# A nanobody against a CdiI immunity protein from Luteimicrobium

The target is a CdiI immunity protein domain-containing protein from Luteimicrobium, possibly a single domain of it.

Target sequence: METLLYLAETYFHQDWDLNAPTPVGVLEEFSRSETAETVASLRSDVEAILAGDLTEDQLRNLWLRQGRSDWDPTRHGWATFRDWFDSILRALP

Starting nanobody, numbered sequentially along the chain: QVQLVESGGGLVQAGDSLRLSCAASGRLSRFNVIGWFRQALGKEREFVAVIKLFNGNAYYTDSVKGRFTISRDNAKNTVYLQMNSLKPEDTAVYYCARVRGPSRDLITRPSLADYWGQGTQVTVSS

Backbone model:
């Protein structure tokens, strides 16, 4: 989960939109700015999350508390955190 | 609430080596990006090198590539800049800074760093 926490803290902070004008654009910037190994690690982390049975409260805690993100996807057009994690996977090459 | 304190500057001759240290304290995250910037007399502050603490990946401005090496010791919350084959044009005040976010557009911009050290003078005589 280290790479997911890295993404949450460092790309999705209070000034996330300095990276790109949209959250999906920020995910694309991650793929451009990070090594192929780090991008593959993020894909693996998200795949493991989506395969599991974590509740929405656990997914929220993972992103906002453990990942220390200042950006809540459920206030920016995603119905659930699971929908957000699915969007992360779809945005990765 | 991050404090950065540089040390290791001094007067050296062209061709010499010098190692700068940046001690970080406060709420430093293992995911932070720390960099070195420099400002020569009468010039703007410019990017030198940055390191991602998470994985050790480093980036350098072209003029120092092959001569300078940035490294970190996460146990000591310290970042180093090893400067080899120093030239008079490397003379500057060297600043340690925390850079907002690891994306390539942000990592090299002094205006987007959010915490700065006080600076340490490096003077290279010919």
């Amino acid at each position: 989960m280290e790479t997911l926490l890295y993404l949450a803290e460092t790309y999705f902070h209070q000034d996330w939109d300095l990276n790109a004008p949209t959250p999906v654009g920020v995910l694309e910037e991650f793929s451009r700015s990070e090594t192929a190994e780090t991008v593959a690690s993020l894909r693996s982390d998200v795949e493991a999350i989506l395969a599991g049975d974590l509740t929405e409260d656990q997914l929220r805690n993972l992103w906002l508390r453990q990942g220390r993100s200042d950006w809540d996807p459920t206030r920016h057009g995603w119905a659930t955190f699971r929908d957000w994690f699915d969007s992360i996977l779809r945005a990765l090459p | 609430q991050v404090q950065l304190v540089e040390s290791g500057g001094g007067l050296v001759q062209a061709g010499d080596s010098l190692r700068l240290s940046c001690a970080a304290s406060g709420r430093l995250s293992r995911f932070n990006v720390i960099g070195w910037f420099r400002q020569a007399l009468g010039k703007e502050r410019e990017f030198v090198a940055v390191i991602k603490l998470f994985n050790g990946n480093a980036y350098y401005t072209d003029s120092v590539k092959g001569r300078f090496t940035i490294s970190r010791d996460n146990a000591k919350n310290t970042v180093y800049l090893q400067m080899n084959s120093l030239k008079p044009e490397d003379t500057a005040v060297y600043y340690c800074a925390r850079v907002r976010g690891p994306s390539r557009d942000l990592i090299t911009r002094p205006s987007l760093a959010d915490y700065w050290g006080q600076g340490t003078q490096v003077t290279v005589s010919s």

Every structure and change in binding described here is computed rather than measured.

## The binder's loops and the target's N-terminal helix

The first design carries Arg30→Lys/Phe54→Leu/Ser103→Val/Arg104→Gly. Arg30, in CDR1, forms a salt bridge with the target's Glu2, and Phe54, in CDR2, rests against target Glu2 and Tyr6. In CDR3, Ser103 hydrogen-bonds to target Asn19 and lies against Glu29, while the backbone of Arg104 bonds to target Ser33. The predicted effect on binding is a severe impairment relative to the starting design. No reliable complex emerges, and with all three loops altered, the damage cannot be assigned to one mutation.

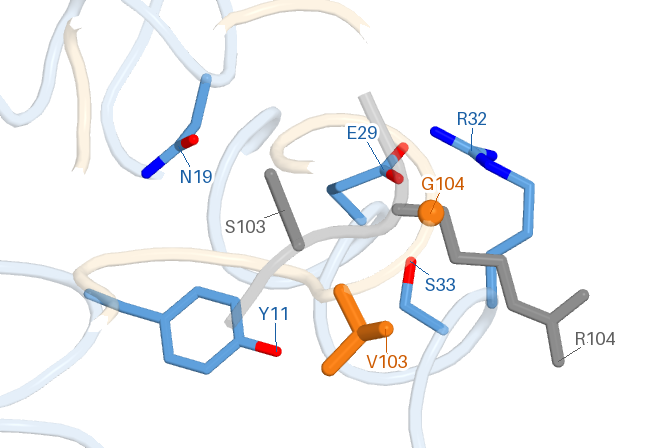
Ser103→Val/Arg104→Gly near target Asn19, Glu29, Arg32 and Ser33, with old side chains in gray, new ones in orange and target residues in blue. Each close-up shows one of several predicted models, with close polar atoms joined by dashes; some don't hold up in repeat predictions, and the text doesn't count them.

Arg30→Phe, made alone, puts an aromatic ring in place of the charge that pairs with target Glu2. It can be thought of as a large downgrade to predicted binding. The nanobody has no dependable placement on the target. Phenylalanine cannot pair with a carboxylate, which suggests that the salt bridge helps hold CDR1 in position.

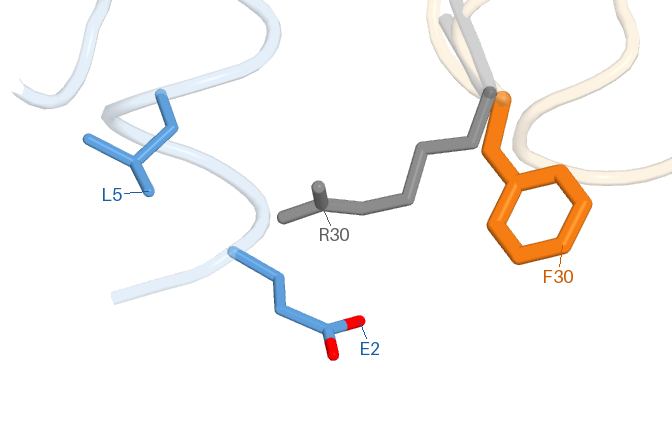
Arg30→Phe beside target Glu2 and Leu5.

Phe54→Val exchanges the ring lying on target Glu2 and Tyr6 for a small, branched side chain. On the computed evidence, this is a heavy loss for binding, and the arrangement of the two proteins becomes uncertain. Valine is still hydrophobic, so the site seems to need the reach or flat face of the ring as well.

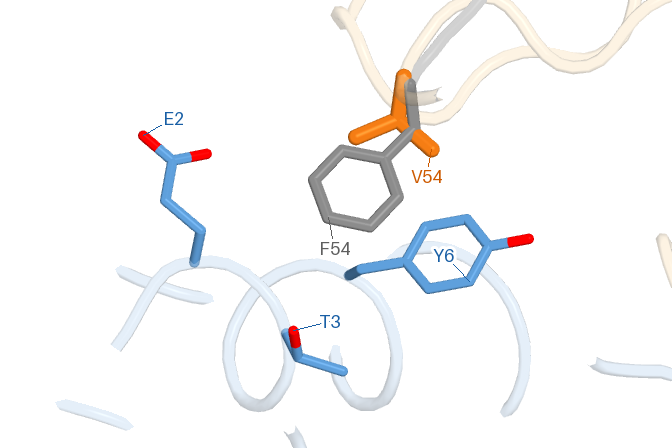
Phe54→Val overlaid on the earlier pose, with target Glu2, Thr3 and Tyr6.

Phe54→Ser/Asn57→Ser replaces the same ring and also shortens a CDR2 residue that only grazes target Thr35. The pair is expected to impair binding greatly, and it yields no trustworthy complex. The loss of Phe54 is the likelier cause, given the valine result, although a contribution from position 57 cannot be excluded.

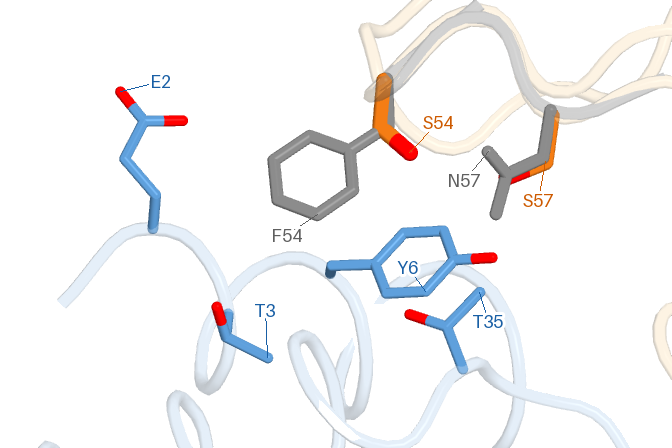
Phe54→Ser/Asn57→Ser superimposed on the earlier pose, with target Glu2, Thr3, Tyr6 and Thr35.

Ser29→Glu/Arg30→Ile/Phe54→Ile/Pro102→Thr alters four residues that face the target's N-terminal helix. Besides Arg30 and Phe54, these are Ser29, which hydrogen-bonds to target Glu9, and the CDR3 residue Pro102, which nestles against target Tyr6, Thr10 and Tyr11. Predicted affinity is much worsened, with no clear binding geometry. A glutamate at 29 could repel target Glu9, but the design also gives up the salt bridge and the ring, either of which might be enough.

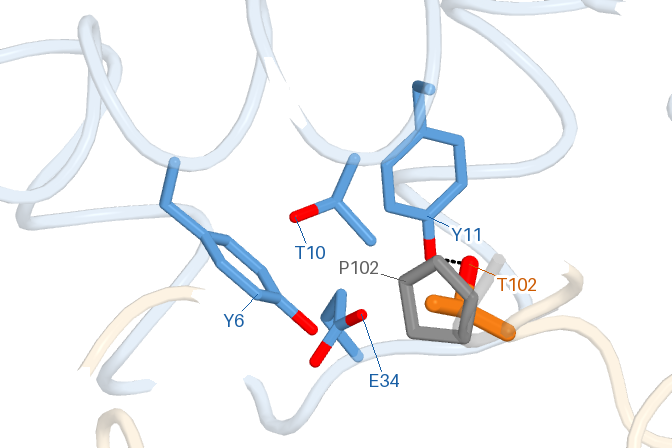
Pro102→Thr among target Tyr6, Thr10, Tyr11 and Glu34.

Phe31→Tyr adds a hydroxyl to the CDR1 ring that lies across target Leu5, Tyr6, Glu9 and Thr10. Its modelled effect is a plain impairment of binding. The tyrosine keeps Leu5, Tyr6 and Glu9, but now touches Glu2 and no longer Thr10. The hydroxyl may be awkward to accommodate on this part of the helix, though so small a shift in contacts does not settle the reason.

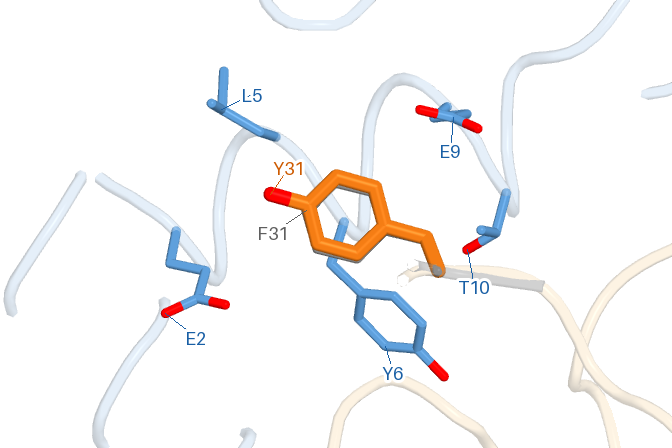
Phe31→Tyr against target Glu2, Leu5, Tyr6, Glu9 and Thr10.

Phe31→Leu/Arg100→Ser removes that ring along with the salt bridge from CDR3 to target Asp15. The combination is best read as a major downgrade to predicted binding. The complex cannot be modelled with assurance. Leucine would cover less of the helix and serine cannot replace the charge, but the two effects are not separable here.

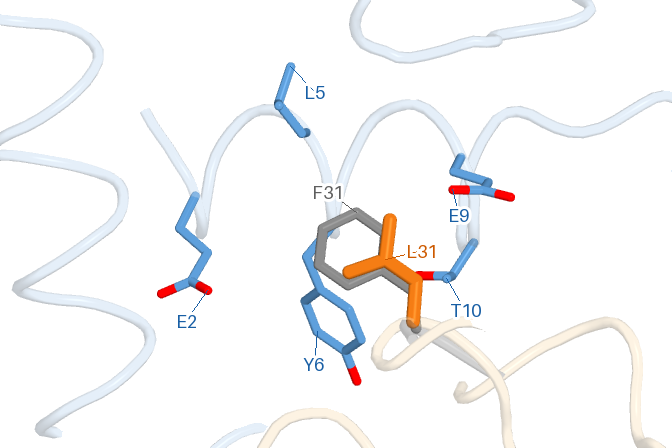
Phe31→Leu with target Glu2, Leu5, Tyr6, Glu9 and Thr10.

Phe54→Ala reduces the side chain on target Glu2 and Tyr6 to a methyl group. In the model this is a large loss for binding, and no definite pose survives. The result agrees with the valine design: a small nonpolar group apparently cannot stand in for the ring.

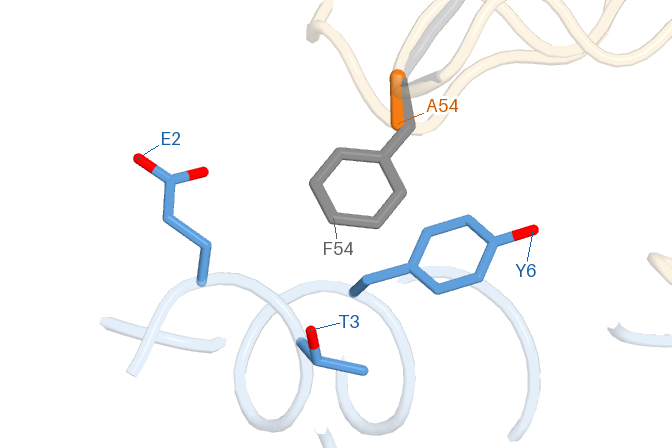
Phe54→Ala laid onto the earlier pose, beside target Glu2, Thr3 and Tyr6.

Phe54→Tyr/Gly101→Pro/Asp105→Glu/Leu106→Ile keeps a ring at 54 while changing CDR3. There, Gly101 brushes target Thr10 and His13, Asp105 lies at the edge of target Glu29, and Leu106 leans on target Leu18. These mutations are predicted to impair binding severely, leaving the nanobody's position unresolved. Proline could distort the loop and the longer acid could crowd Glu29, so the design does not show whether tyrosine alone is tolerated at 54.

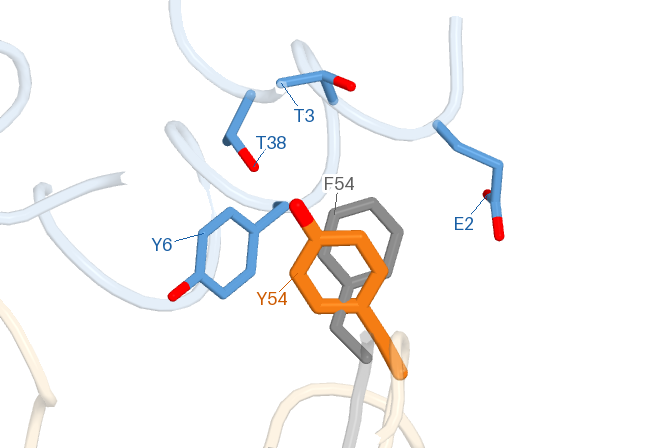
Phe54→Tyr near target Glu2, Thr3, Tyr6 and Thr38.

## The target's Ser33–Thr35 stretch and Leu18 patch

Asn57→Gln lengthens by one methylene the amide that grazes target Thr35. Predicted affinity is improved, and this becomes the best design so far, with Gln57 carried forward. The glutamine makes light contact with target Ser33, Glu34 and Thr35, where a helix gives way to a loop. Its extra reach may suit this polar surface, but such faint contacts explain the gain only in part.

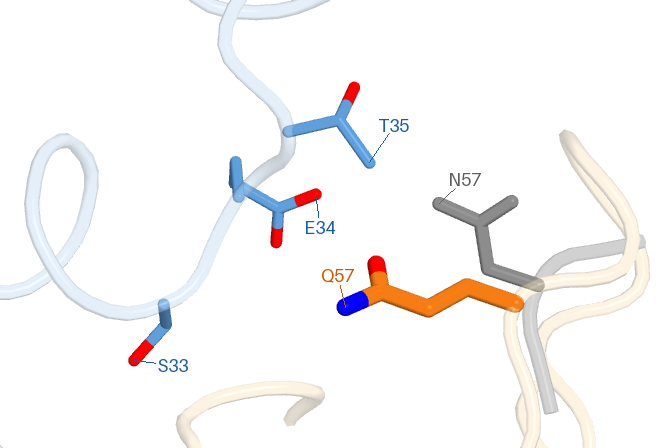
Asn57→Gln alongside target Ser33, Glu34 and Thr35.

Leu106→Met changes a CDR3 residue that, in the best design so far, touches target Leu18 and Asn19. The computed effect on binding is a wash, and the mutation is not kept. Methionine retains Leu18 and lets go of Asn19. A flexible hydrophobic side chain of similar size seems to serve about as well as leucine.

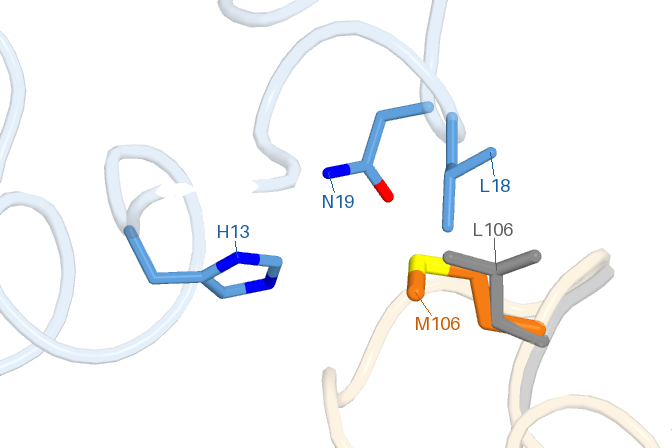
Leu106→Met near target His13, Leu18 and Asn19.

Lys52→Arg/Leu106→Met combines that mutation with a change to the CDR2 lysine, which forms a salt bridge with target Glu34 and a hydrogen bond to the backbone of Ser33. Together they amount to a steep downgrade in expected binding. Arg52 keeps both interactions and adds a hydrogen bond to target Tyr6, while Met106 touches Leu18 and Asn19. Elsewhere, binder Pro102 loses Tyr6 and binder Ser103 loses its bond to Asn19, although Arg104 settles against target Ser33 and away from the like charge of Arg32. Since methionine alone is neutral, the arginine, or its pairing with methionine, may displace CDR3 in this setting.

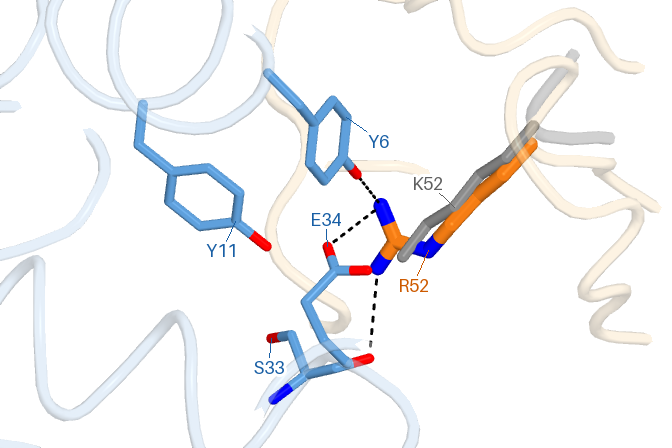
Lys52→Arg among target Tyr6, Tyr11, Ser33 and Glu34.

Ser29→Leu/Phe31→Leu/Lys52→Arg/Gln57→Lys acts on CDR1 and CDR2. Ser29 bonds to target Glu9, Phe31 now spans the helix from Glu2 to Thr10, Lys52 holds target Ser33 and Glu34, and Gln57 skims Ser33 through Thr35. The prediction is a large loss for binding, without a credible docked arrangement. Giving up both a hydrogen bond and a ring in CDR1 is a plausible cause, though none of these mutations is isolated.

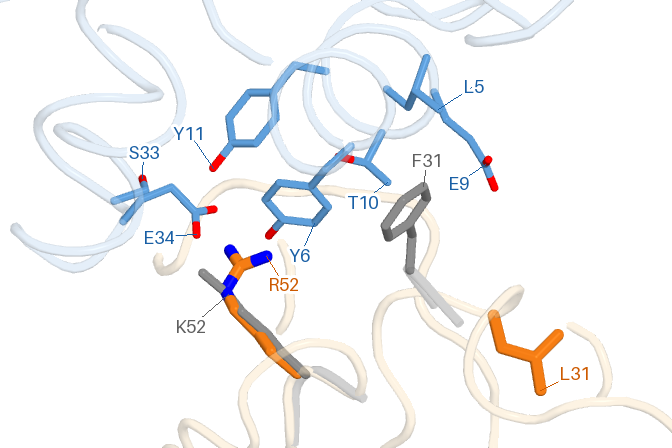
Phe31→Leu/Lys52→Arg overlaid on the earlier pose, with target Leu5, Tyr6, Glu9, Thr10, Ser33 and Glu34.

Lys52→Leu/Leu106→Val removes the charge facing target Ser33 and Glu34 and shortens the side chain on target Leu18 and Asn19. The pair is expected to weaken binding sharply, and no consistent complex is obtained. Leucine offers neither a salt bridge nor a side-chain hydrogen bond, and valine may fall short of Leu18. Either could contribute.

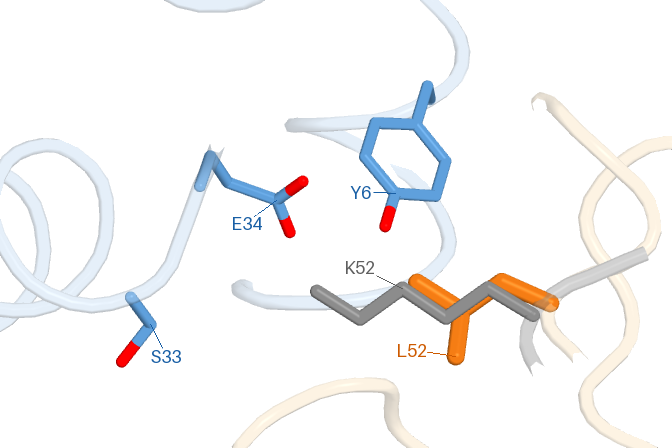
Lys52→Leu beside target Tyr6, Ser33 and Glu34.

## CDR3 and its neighbouring loops

Arg104→Ser/Asp105→Ala/Leu106→Met/Leu112→Ala is confined to CDR3. Arg104 forms a salt bridge with target Glu29 and a backbone bond to Ser33, but also presses against the positive Arg32. Asp105 sits near the like-charged Glu29, Leu106 touches target Leu18 and Asn19, and Leu112 only just reaches Leu18. Computed affinity is improved, and all four mutations pass into the new best design so far.

Ser104 keeps the backbone bond to target Ser33 and adds another through its hydroxyl. Ala105 lightly touches Leu18 and Glu29, Met106 rests on Leu18, and Ala112 makes no lasting contact. The backbone of binder Arg100 also gains a bond to target His13. Relieving two like-charge pairings may outweigh the lost salt bridge, but the credit belongs to the group.

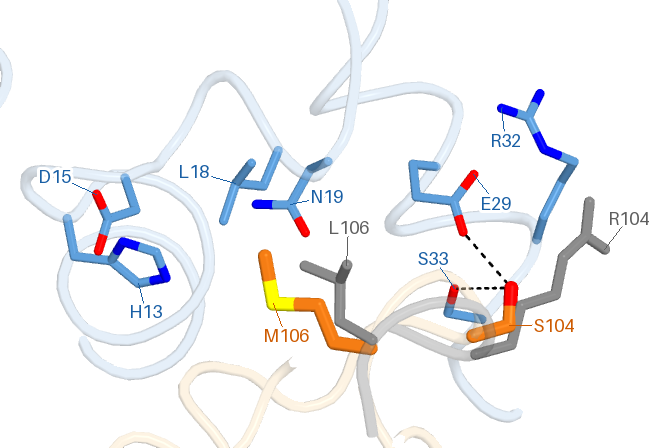
Arg104→Ser/Leu106→Met with target Leu18, Asn19, Glu29, Arg32 and Ser33.

Ser29→Tyr/Arg30→Pro/Phe31→Glu/Ser103→Asp replaces the three CDR1 residues that engage the target helix from Glu2 to Thr10. It also changes the serine that bonds to target Asn19 and lies against Tyr11 and Glu29. The predicted effect is a drastic impairment, with no well-defined binding mode. The new acids would sit near target Glu9 and Glu29, so repulsion probably compounds the loss of the CDR1 contacts.

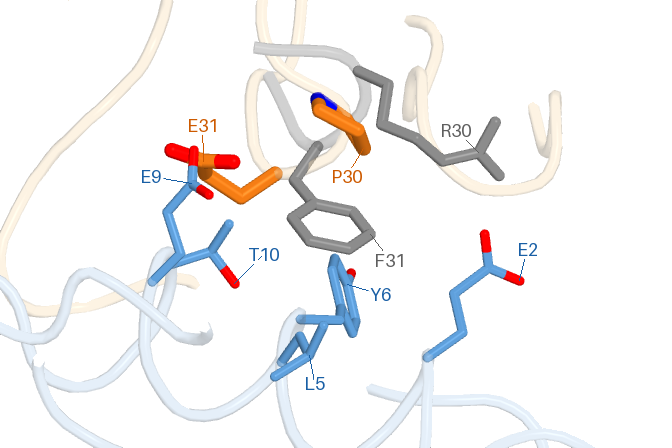
Phe31→Glu/Arg30→Pro superimposed on the earlier pose, with target Glu2, Leu5, Tyr6, Glu9 and Thr10.

Lys52→Arg/Thr108→Gly changes the lysine, which here makes only its salt bridge to target Glu34, and a CDR3 threonine with no persistent target contact. The pair can be regarded as an upgrade to predicted binding, and both mutations join the best design so far. Arg52 keeps the salt bridge, lies along Glu34 and bonds to the backbone of target Ser33, while Gly108 stays clear of the target.

Elsewhere, binder Arg30 settles against target Glu2, Asn55 gains a bond to target Thr38, and Phe31 trades its packing on target Thr10 for a backbone hydrogen bond. Pro102 and Ser103 lose their contacts with target Tyr6 and Tyr11, respectively. Unlike in the earlier Lys52→Arg/Leu106→Met design, the arginine makes no bond to Tyr6, and Ser103 keeps hold of Asn19. The remodelled CDR3, perhaps loosened by the glycine, may accommodate it better, but neither mutation is tested alone.

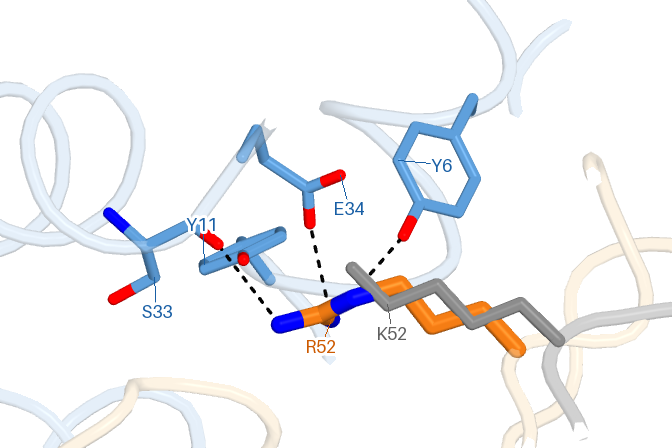
Lys52→Arg with target Tyr6, Tyr11, Ser33 and Glu34.

Phe31→Ile/Tyr59→Trp/Ser103→Asp/Ser104→Ala changes the ring on the target's N-terminal helix and three hydroxyl-bearing residues. Tyr59, in CDR2, bonds to the backbone of target Ser33, Ser104 also bonds to Ser33, and Ser103 bonds to target Asn19 while touching Glu29. By the model's account, this is a great loss for binding, and the complex is left in doubt. The missing ring, the missing hydroxyls and an acid beside Glu29 are all possible causes.

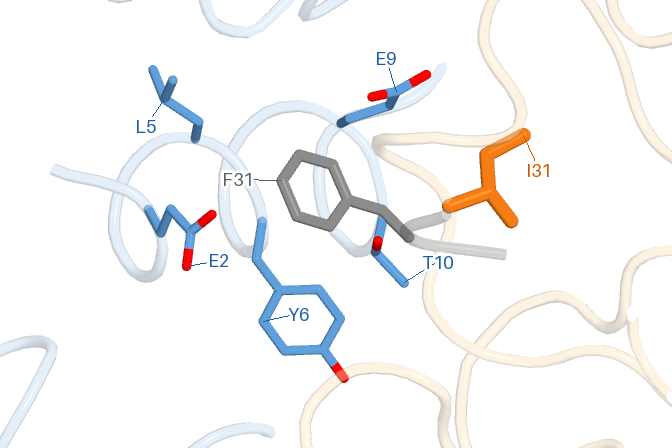
Phe31→Ile against target Glu2, Leu5, Tyr6, Glu9 and Thr10.

Ser103→Asn enlarges a residue that bonds to target Asn19 through both backbone and side chain, and that fits against Asn19 and Glu29. It is predicted to impair binding plainly. The asparagine still touches both residues, but its only hydrogen bond is to the backbone of Asn19. The larger amide apparently cannot reproduce the serine's close fit, and it is not kept.

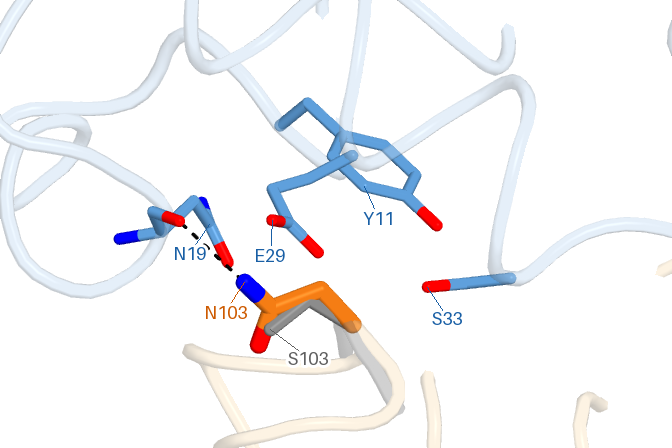
Ser103→Asn among target Tyr11, Asn19, Glu29 and Ser33.

## What the target wants from a binder

The best design overall carries Lys52→Arg/Asn57→Gln/Arg104→Ser/Asp105→Ala/Leu106→Met/Thr108→Gly/Leu112→Ala. It is predicted to bind far better than the starting nanobody, and its interface is modelled with confidence.

Its sequence is: QVQLVESGGGLVQAGDSLRLSCAASGRLSRFNVIGWFRQALGKEREFVAVIRLFNGQAYYTDSVKGRFTISRDNAKNTVYLQMNSLKPEDTAVYYCARVRGPSSAMIGRPSAADYWGQGTQVTVSS

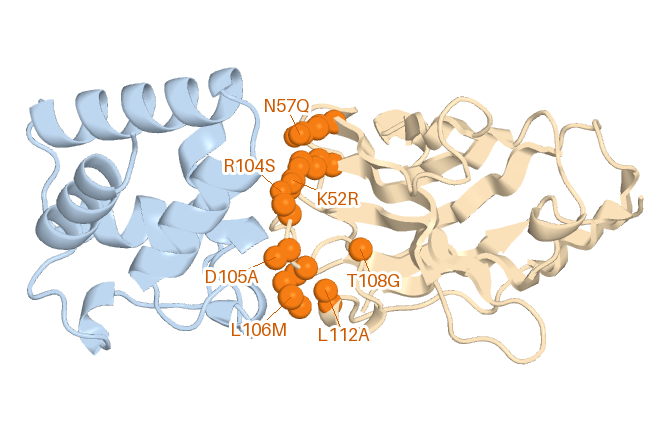
The whole final complex, with the target in pale blue, the binder in pale orange and the side chains that differ from the start as orange spheres.

On the target's N-terminal helix, the predictions favor phenylalanine at binder positions 31 and 54, flanking target Tyr6, and arginine at 30 to pair with target Glu2. Single mutations support all three choices. Binder Ser29, bonded to target Glu9, and Pro102, against target Thr10 and Tyr11, complete this patch, although neither is tested alone.

Around target Ser33 and Glu34, they favor a positive side chain at 52, with arginine succeeding only alongside the remodelled CDR3 and Gly108. Glutamine is preferred to asparagine at 57, next to target Thr35. Binder Tyr59 and Asn55 supply hydrogen bonds to target Ser33 and Thr38, and Arg100 engages target His13.

In the rest of CDR3, the predictions favor small, uncharged residues at 103 to 105: serine against target Asn19, serine against target Ser33, and alanine near target Glu29. Leucine and methionine do about equally well at 106. They argue against shrinking the ring at 54, adding a hydroxyl at 31, removing the charge at 30 or enlarging Ser103. More tentatively, they discourage placing acids near target Glu9 and Glu29 or a positive charge against target Arg32.